Interviewer: The target is a DUF1499 domain-containing protein from Endozoicomonas.

Target sequence: MSTKIRHLLVLTSLLLTPLLSQANTDGLPCPESPNCVSSLVEGQQFIAPFMFKESDKAKIHDILVNALEKSSNIDISGSNGHIIHAVRTSQLFKFEDDIILLINGDGRVDVKSASRVGYYDFGANRRQIESLRQRLKAELVE

Starting binder: MSDFQKQILAEARAAKTQEEFNAVQERGKPLVEQQKKLGLTDADLFNYNDLVKMQWLIGQEERAQ

Predicted complex (target, then binder):
């Protein structure tokens, strides 16, 4: 009887995806739940933005897409010239975390990573962004 | 596996509201931190949390029947 579970997960994913496609900064602050990190909040949910050596938005976009696509559990659900929305899927039960990247015109990329389900993520969203930072290390100033 | 982990999974399955689920994760939080000192890897923690979340969703589905 896995059909109900698949339907529940699919419906949850579909309902969240259209809201994030608006492609502005409204989606970058974290809610109060601890399963979120963002470069646009302060305190325990804060995570540093990416600071690129490159300043060209189109080149930064391609670098980010290439880095995200190297992970088999990450799919890009939408992108334009300055916002990328990717979804990370867990191995066992396919729970989804949203990764939002906002490409600014000065080499700064603001980030958010947040789980769709649960409350405590035990550092998973932070580890995901720091793993991406490590992969990007040669491209970043810091 | 451990009796504590089995208890947390059962509690997650029984949780009826977000507030109850948050409380289950609160109760599990100190053990997770202690077990990290005893060798629980990040991958083990990620899988444990997946199991906890899945139990909660299964319980919701069972009650919705």
């Amino acid at each position: 009887m896995s059909t109900k579970i698949r339907h529940l997960l699919v419906l949850t994913s579909l309902l969240l995806t259209p809201l994030l496609s608006q492609a502005n900064t409204d989606g970058l602050p974290c809610p109060e739940s601890p399963n979120c990190v963002s470069s646009l909040v302060e305190g325990q949910q804060f995570i540093a933005p990416f600071m690129f050596k490159e300043s060209d938005k189109a080149k930064i976009h391609d670098i980010l897409v290439n880095a995200l696509e190297k992970s088999s559990n990450i799919d890009i659900s939408g992108s334009n010239g300055h916002i990328i929305h990717a979804v990370r899927t867990s191995q066992l039960f396919k729970f989804e975390d949203d990764i939002i990247l906002l490409i600014n015109g000065d080499g700064r990329v603001d980030v958010k990573s947040a789980s769709r389900v649960g409350y405590y993520d035990f550092g998973a969203n932070r580890r995901q962004i720091e793993s991406l930072r490590q992969r990007l290390k040669a491209e970043l100033v810091e | 596996m451990s009796d504590f982990q089995k208890q947390i999974l059962a509690e997650a399955r029984a949780a009826k509201t977000q507030e109850e689920f948050n409380a289950v994760q609160e109760r599990g939080k100190p053990l997770v931190e202690q077990q990290k000192k005893l060798g629980l890897t990040d991958a083990d923690l990620f899988n444990y949390n997946d199991l906890v979340k899945m139990q909660w969703l299964i319980g919701q589905e069972e009650r919705a029947q």

All structures here are modeled, and every effect on binding is a prediction, not a measurement.

What does V32E+Q65W do to the binder?

Designer: Binder V32, in helix 2, rests against target F122, while the terminal Q65 has no lasting contact. The pair is disfavored by the calculation, so the starting design stays. The variant cannot be placed reliably. A charge beside an aromatic ring may be costly, but neither substitution is tested alone.

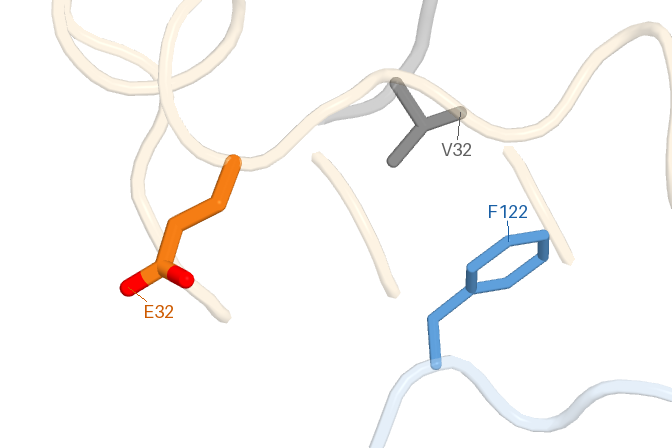
V32E overlaid on the earlier pose, with the old side chain gray, the new one orange and target F122 blue. Each close-up shows one of several predicted models, with close polar atoms joined by dashes; the text goes by what most predictions agree on, which may be fewer bonds.

Interviewer: What about V24A?

Designer: V24, also in helix 2, has no regular partner on the target. Alanine is predicted to bind far worse, and its complex is uncertain. Contacts don't explain this; perhaps valine supports the binder's own fold.

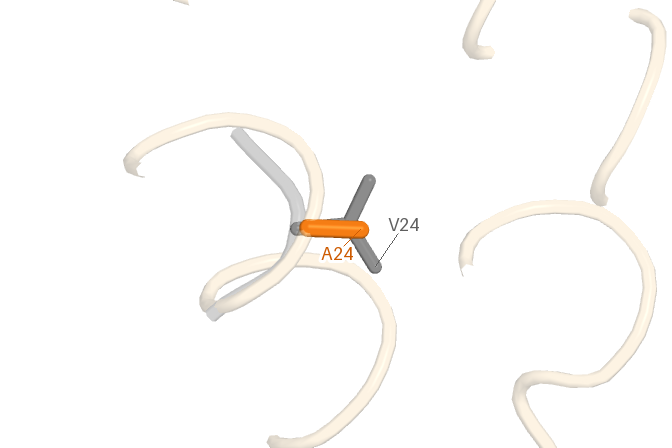
V24A on the earlier pose, with no target residue near enough to draw.

Interviewer: And E26L+R27K?

Designer: In helix 2, E26 hydrogen-bonds to target Y120, while binder R27 makes no consistent contact. The pair is favored by the calculation and becomes the best design so far. L26 lies against target Y120, and binder K27 remains free. The ring may prefer a nonpolar neighbor, though the credit cannot be divided between the substitutions.

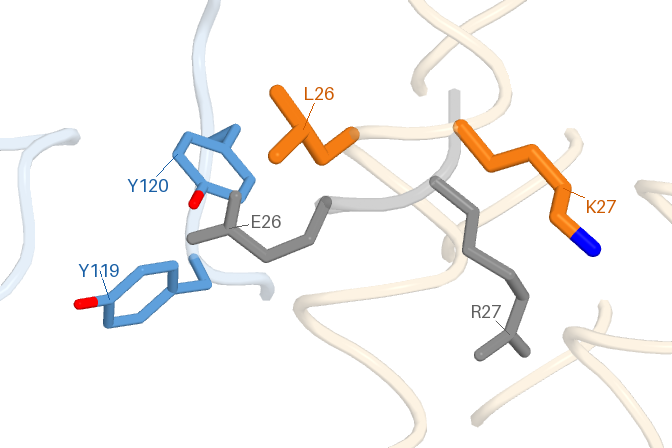
E26L+R27K with target Y119 and Y120.

Interviewer: With those two carried forward, what does L45E do?

Designer: L45, in helix 3, has no stable contact in this design. The variant is about level by the score and is not kept. Glutamate reaches target Q91, which apparently brings no net benefit.

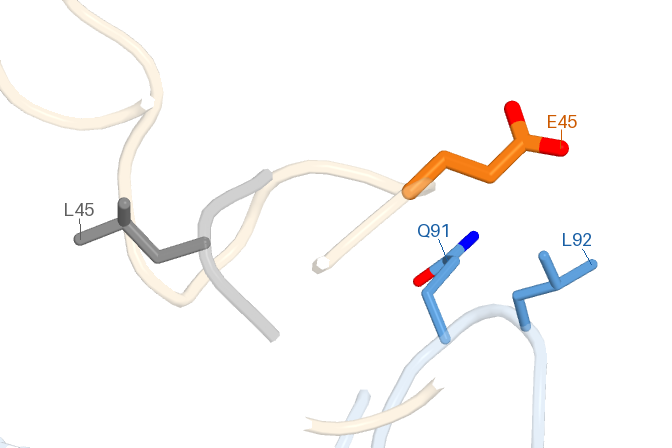
L45E beside target Q91 and L92.

Interviewer: How does A43M+L51D fare?

Designer: Both sit in helix 3, where A43 grazes target R88 and Q91, and L51 leans on target F93. This step is much less likely to bind, by the model. Methionine meets Q91, but aspartate only skims target L92 and F93. I suspect the charge suits that hydrophobic patch poorly, although methionine could share the blame.

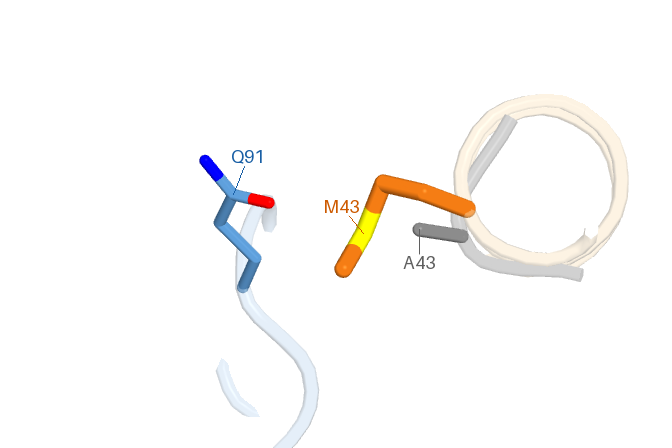
A43M beside target Q91.

Interviewer: What happens with L26K?

Designer: Binder L26 sits against target Y120. Lysine is strongly disfavored by the calculation. It still touches the ring, so contact alone is not enough. Since the glutamate design also trails the leucine one, this site may prefer an uncharged, greasy side chain.

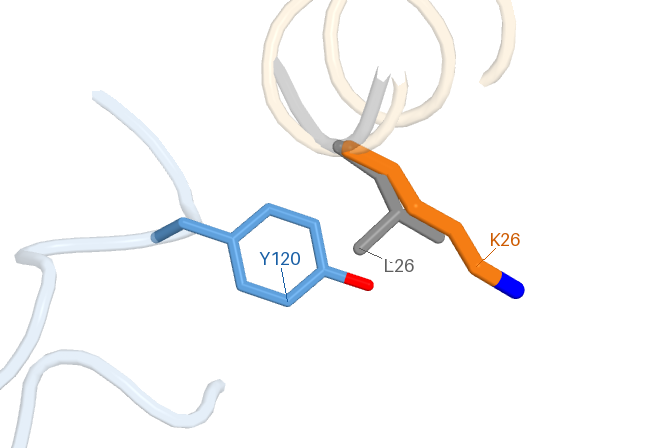
L26K next to target Y120.

Interviewer: And F21I?

Designer: F21, in helix 2, only brushes target G118. Isoleucine is predicted to bind far worse, with no dependable placement. So faint a contact hardly explains that; the ring may help hold the binder's helices together.

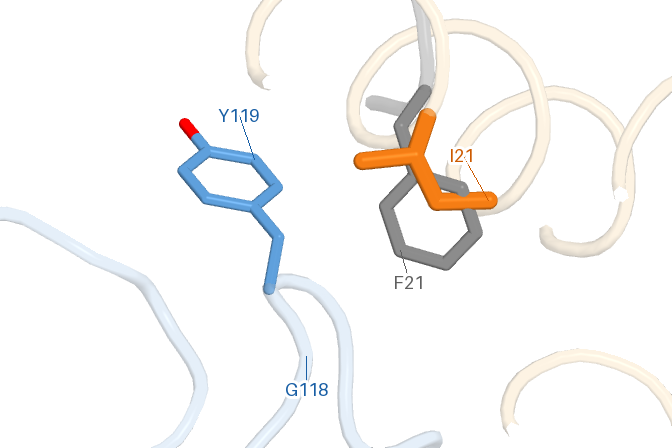
F21I near target G118 and Y119.

Interviewer: What comes of N22S+D42N?

Designer: N22 in helix 2 touches target Y119, and D42 in helix 3 forms a salt bridge with target R127. The pair is far inferior by the score, and no trustworthy complex emerges. Serine has less reach and asparagine lacks the negative charge, so either loss could matter.

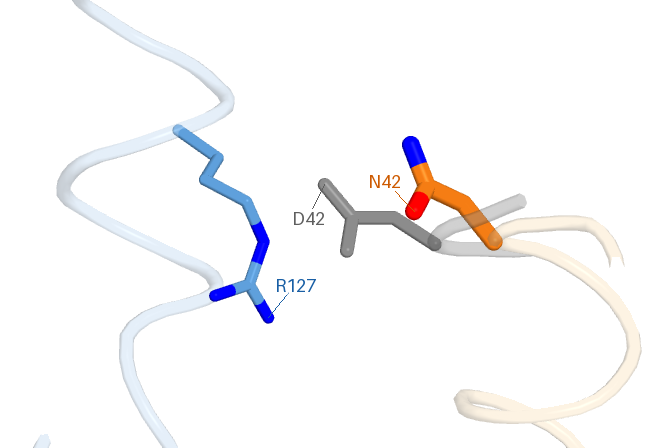
D42N on the earlier pose, with target R127.

Interviewer: What does D50N do?

Designer: D50, in helix 3, hydrogen-bonds to target S90 and lies against target F95. Asparagine is predicted to bind worse. It keeps the F95 contact but loses the bond to S90. The two side chains are similar in size, so the serine hydroxyl probably prefers the carboxylate as an acceptor.

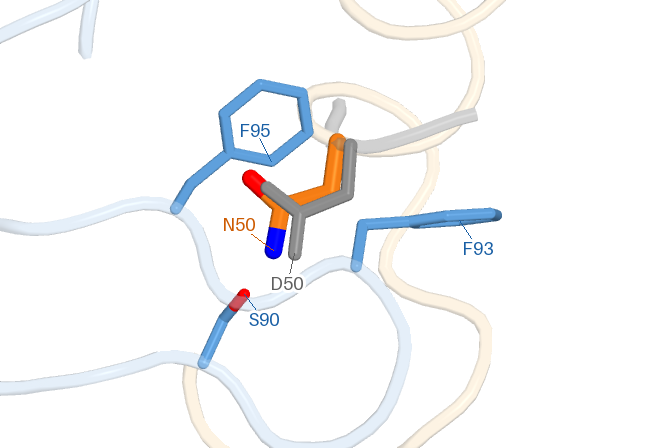
D50N among target S90, F93 and F95.

Interviewer: How about Q25R?

Designer: From helix 2, Q25 hydrogen-bonds to the backbone of target Y119 and Y120. Arginine is much less likely to bind, by the model, and its arrangement is unresolved. Glutamine both donates and accepts hydrogen bonds, and the longer, donor-only arginine probably cannot match that fit to the loop.

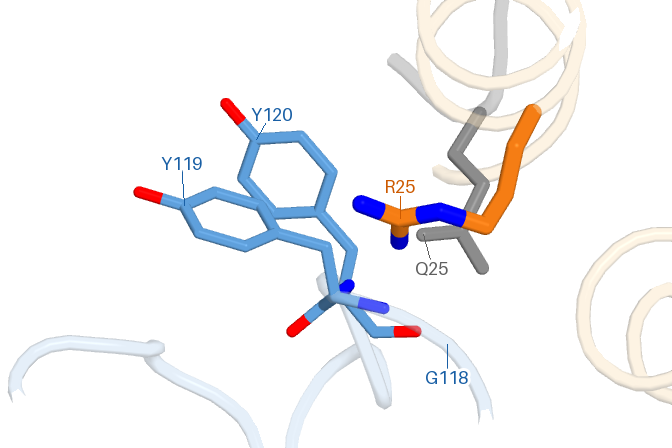
Q25R on the earlier pose, with target G118, Y119 and Y120.

Interviewer: And V32I+K53M?

Designer: Binder V32 touches target F122. K53, in helix 3, lies along target F95, V117 and G118, and hydrogen-bonds to the V117 backbone. The calculation strongly disfavors the pair and gives no reliable contacts. Methionine cannot donate that bond, and isoleucine may crowd its site, but their effects cannot be separated.

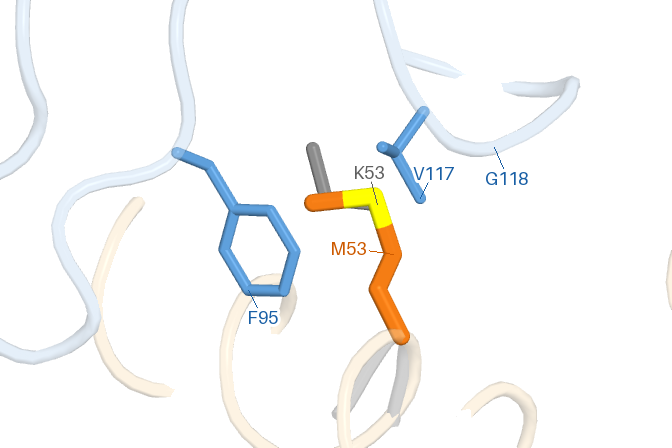
K53M on the earlier pose, with target F95, V117 and G118.

Interviewer: What does L51M change?

Designer: Binder L51 rests on target F93. Methionine is inferior by the score, making only glancing contact with target L92 and F93. Aspartate loosens the same contact, which suggests that leucine's branched shape matters along with its hydrophobicity.

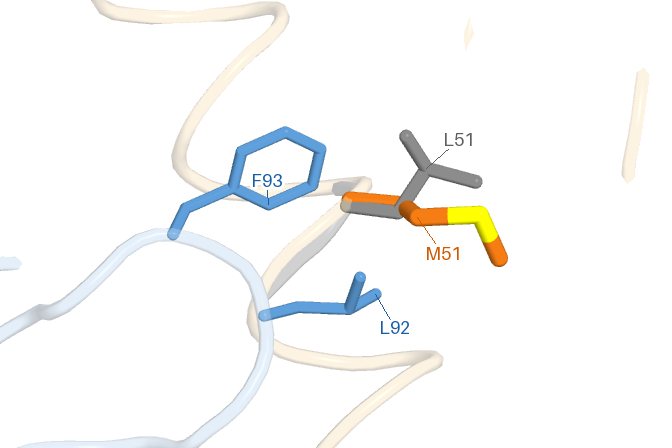
L51M beside target L92 and F93.

Interviewer: What about D50S?

Designer: This replaces the binder aspartate that engages target S90 and F95. Serine is predicted to bind far worse, and the model cannot settle on a complex. Uncharged like asparagine but shorter, it may give up both the hydrogen bond and the packing.

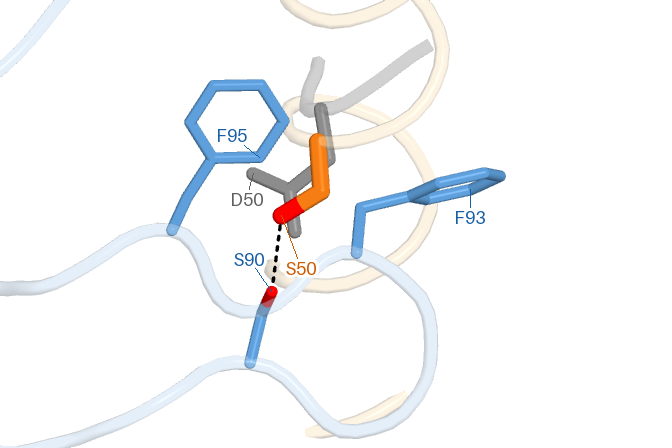
D50S with target S90, F93 and F95.

Interviewer: How does F21L+L26A turn out?

Designer: Binder F21 lightly meets target G118, and binder L26 contacts target Y120. The pair is far inferior by the score, with no credible placement. Alanine offers the tyrosine less surface, and removing the ring at 21 is already costly in F21I, so both may contribute.

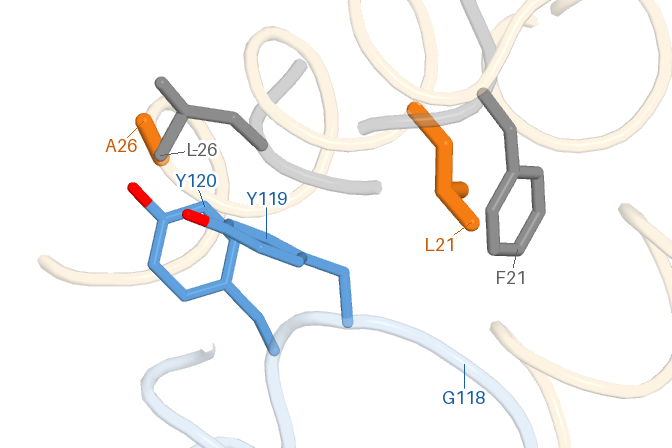
F21L+L26A near target G118, Y119 and Y120.

Interviewer: And F46Y?

Designer: F46, in helix 3, holds no persistent contact at this stage. Tyrosine is strongly favored by the calculation and joins E26L+R27K in the best design so far. It nestles against target R88, S90 and A124 and hydrogen-bonds to target D97. The binder also shifts, bringing its L26 against target Y119, and its K29 and V32 against target Y120. The hydroxyl plausibly suits this polar patch, though the shift may matter as much.

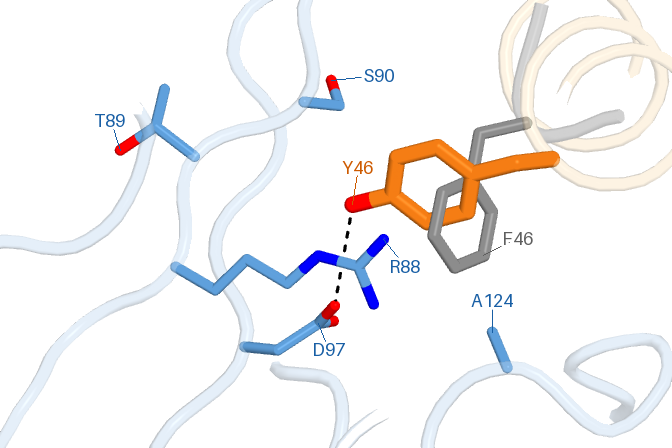
F46Y among target R88, S90, D97 and A124.

Interviewer: On that background, what does N49V do?

Designer: N49, in helix 3, hydrogen-bonds to the backbone of target Y120 and touches target F122. Valine is much less likely to bind, by the model. It keeps the F122 contact but loses the bond, and binder Y46 loses its bond to target D97. A nonpolar side chain branched close to the backbone may fit poorly here.

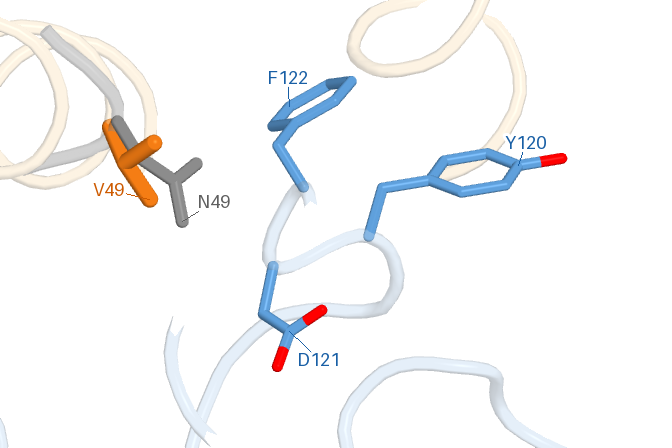
N49V beside target Y120, D121 and F122.

Interviewer: And N49H?

Designer: Starting from the same asparagine contacts, histidine is predicted to bind about equally well, so N49 stays. Histidine lies against target D121 and F122, without the backbone bond, and binder Y46 again loses its bond to target D97. Those losses alone therefore cannot explain valine's result. Histidine's polarity or added packing may compensate.

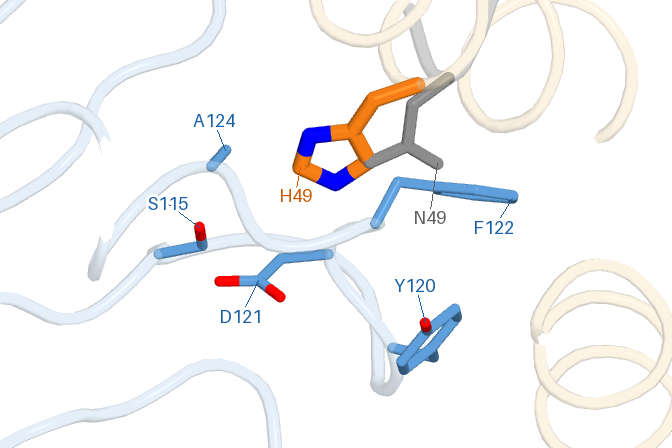
N49H with target Y120, D121 and F122.

Interviewer: What happens with K29P+D50S?

Designer: K29, in helix 2, touches target Y120. Binder D50 now bonds to target S90 and the F93 backbone, amid target L92, F93 and F95. The pair is heavily disfavored by the calculation, leaving the complex undefined. Proline may disrupt the helix, but D50S alone is very costly in the earlier background and could suffice.

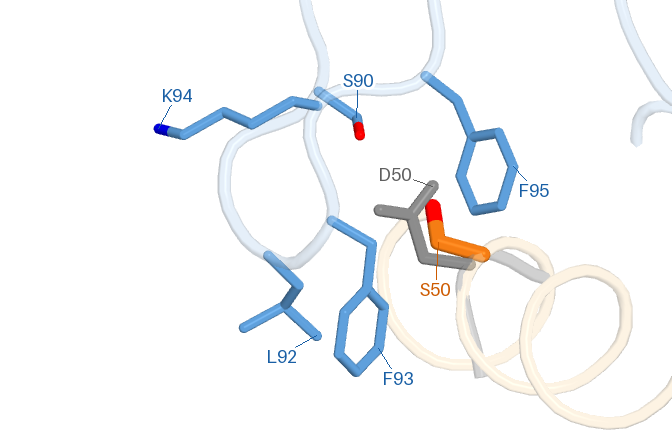
D50S on the earlier pose, with target S90, L92, F93 and F95.

Interviewer: What does Y46T do?

Designer: Binder Y46 contacts target R88, S90 and A124 and bonds to target D97. Threonine is predicted to bind better and is kept. It only grazes target R127, while binder L51 gains contact with target L92. The contacts don't readily explain the gain. Both tyrosine and threonine outdo phenylalanine, so polarity may count for more here than a large ring.

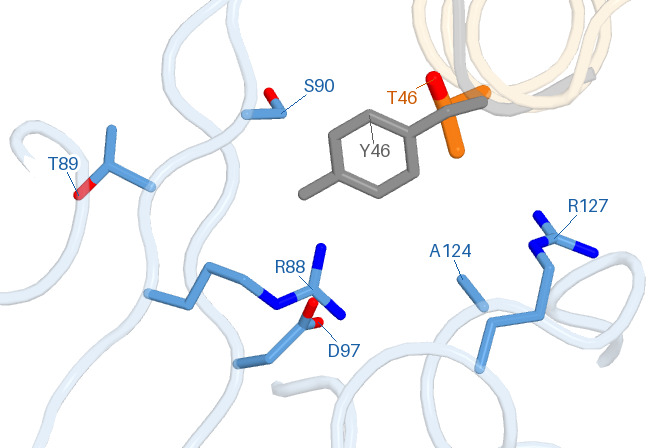
Y46T among target R88, S90, D97, A124 and R127.

Interviewer: Which design is best overall?

Designer: The one carrying E26L+R27K+F46T. It is far superior to the start by the score, and its interface is modeled with confidence.

Final binder: MSDFQKQILAEARAAKTQEEFNAVQLKGKPLVEQQKKLGLTDADLTNYNDLVKMQWLIGQEERAQ

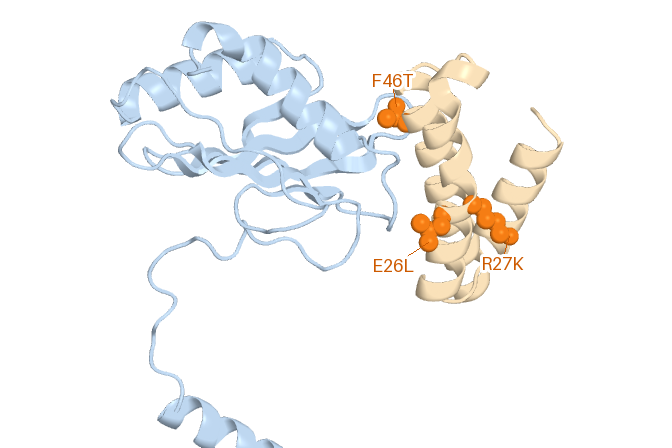
The final complex, with the target pale blue, the binder pale orange and the changed side chains as orange spheres.

Interviewer: What does this target want from a binder?

Designer: The predictions favor two helices covering its aromatic-rich stretches, anchored by well-placed polar groups. Against target Y119, Y120 and F122, they favor a binder with leucine at 26, glutamine at 25 for backbone hydrogen bonds, and asparagine or histidine at 49. Binder N22, K29, V32 and Y48 complete that surface.

Against target L92, F93 and F95, they favor leucine at 51 and aspartate at 50, which also bonds to target S90. Binder K53, M54 and L57 add packing, and binder D42 pairs with target R127, though none of these four is tested alone. At binder position 46, threonine leads, followed by tyrosine.

The calculation disfavors lysine at 26, arginine at 25, valine at 49, methionine at 51 and removing the carboxylate at 50. It also argues for keeping binder F21 and V24: even residues with little or no target contact can be costly to replace.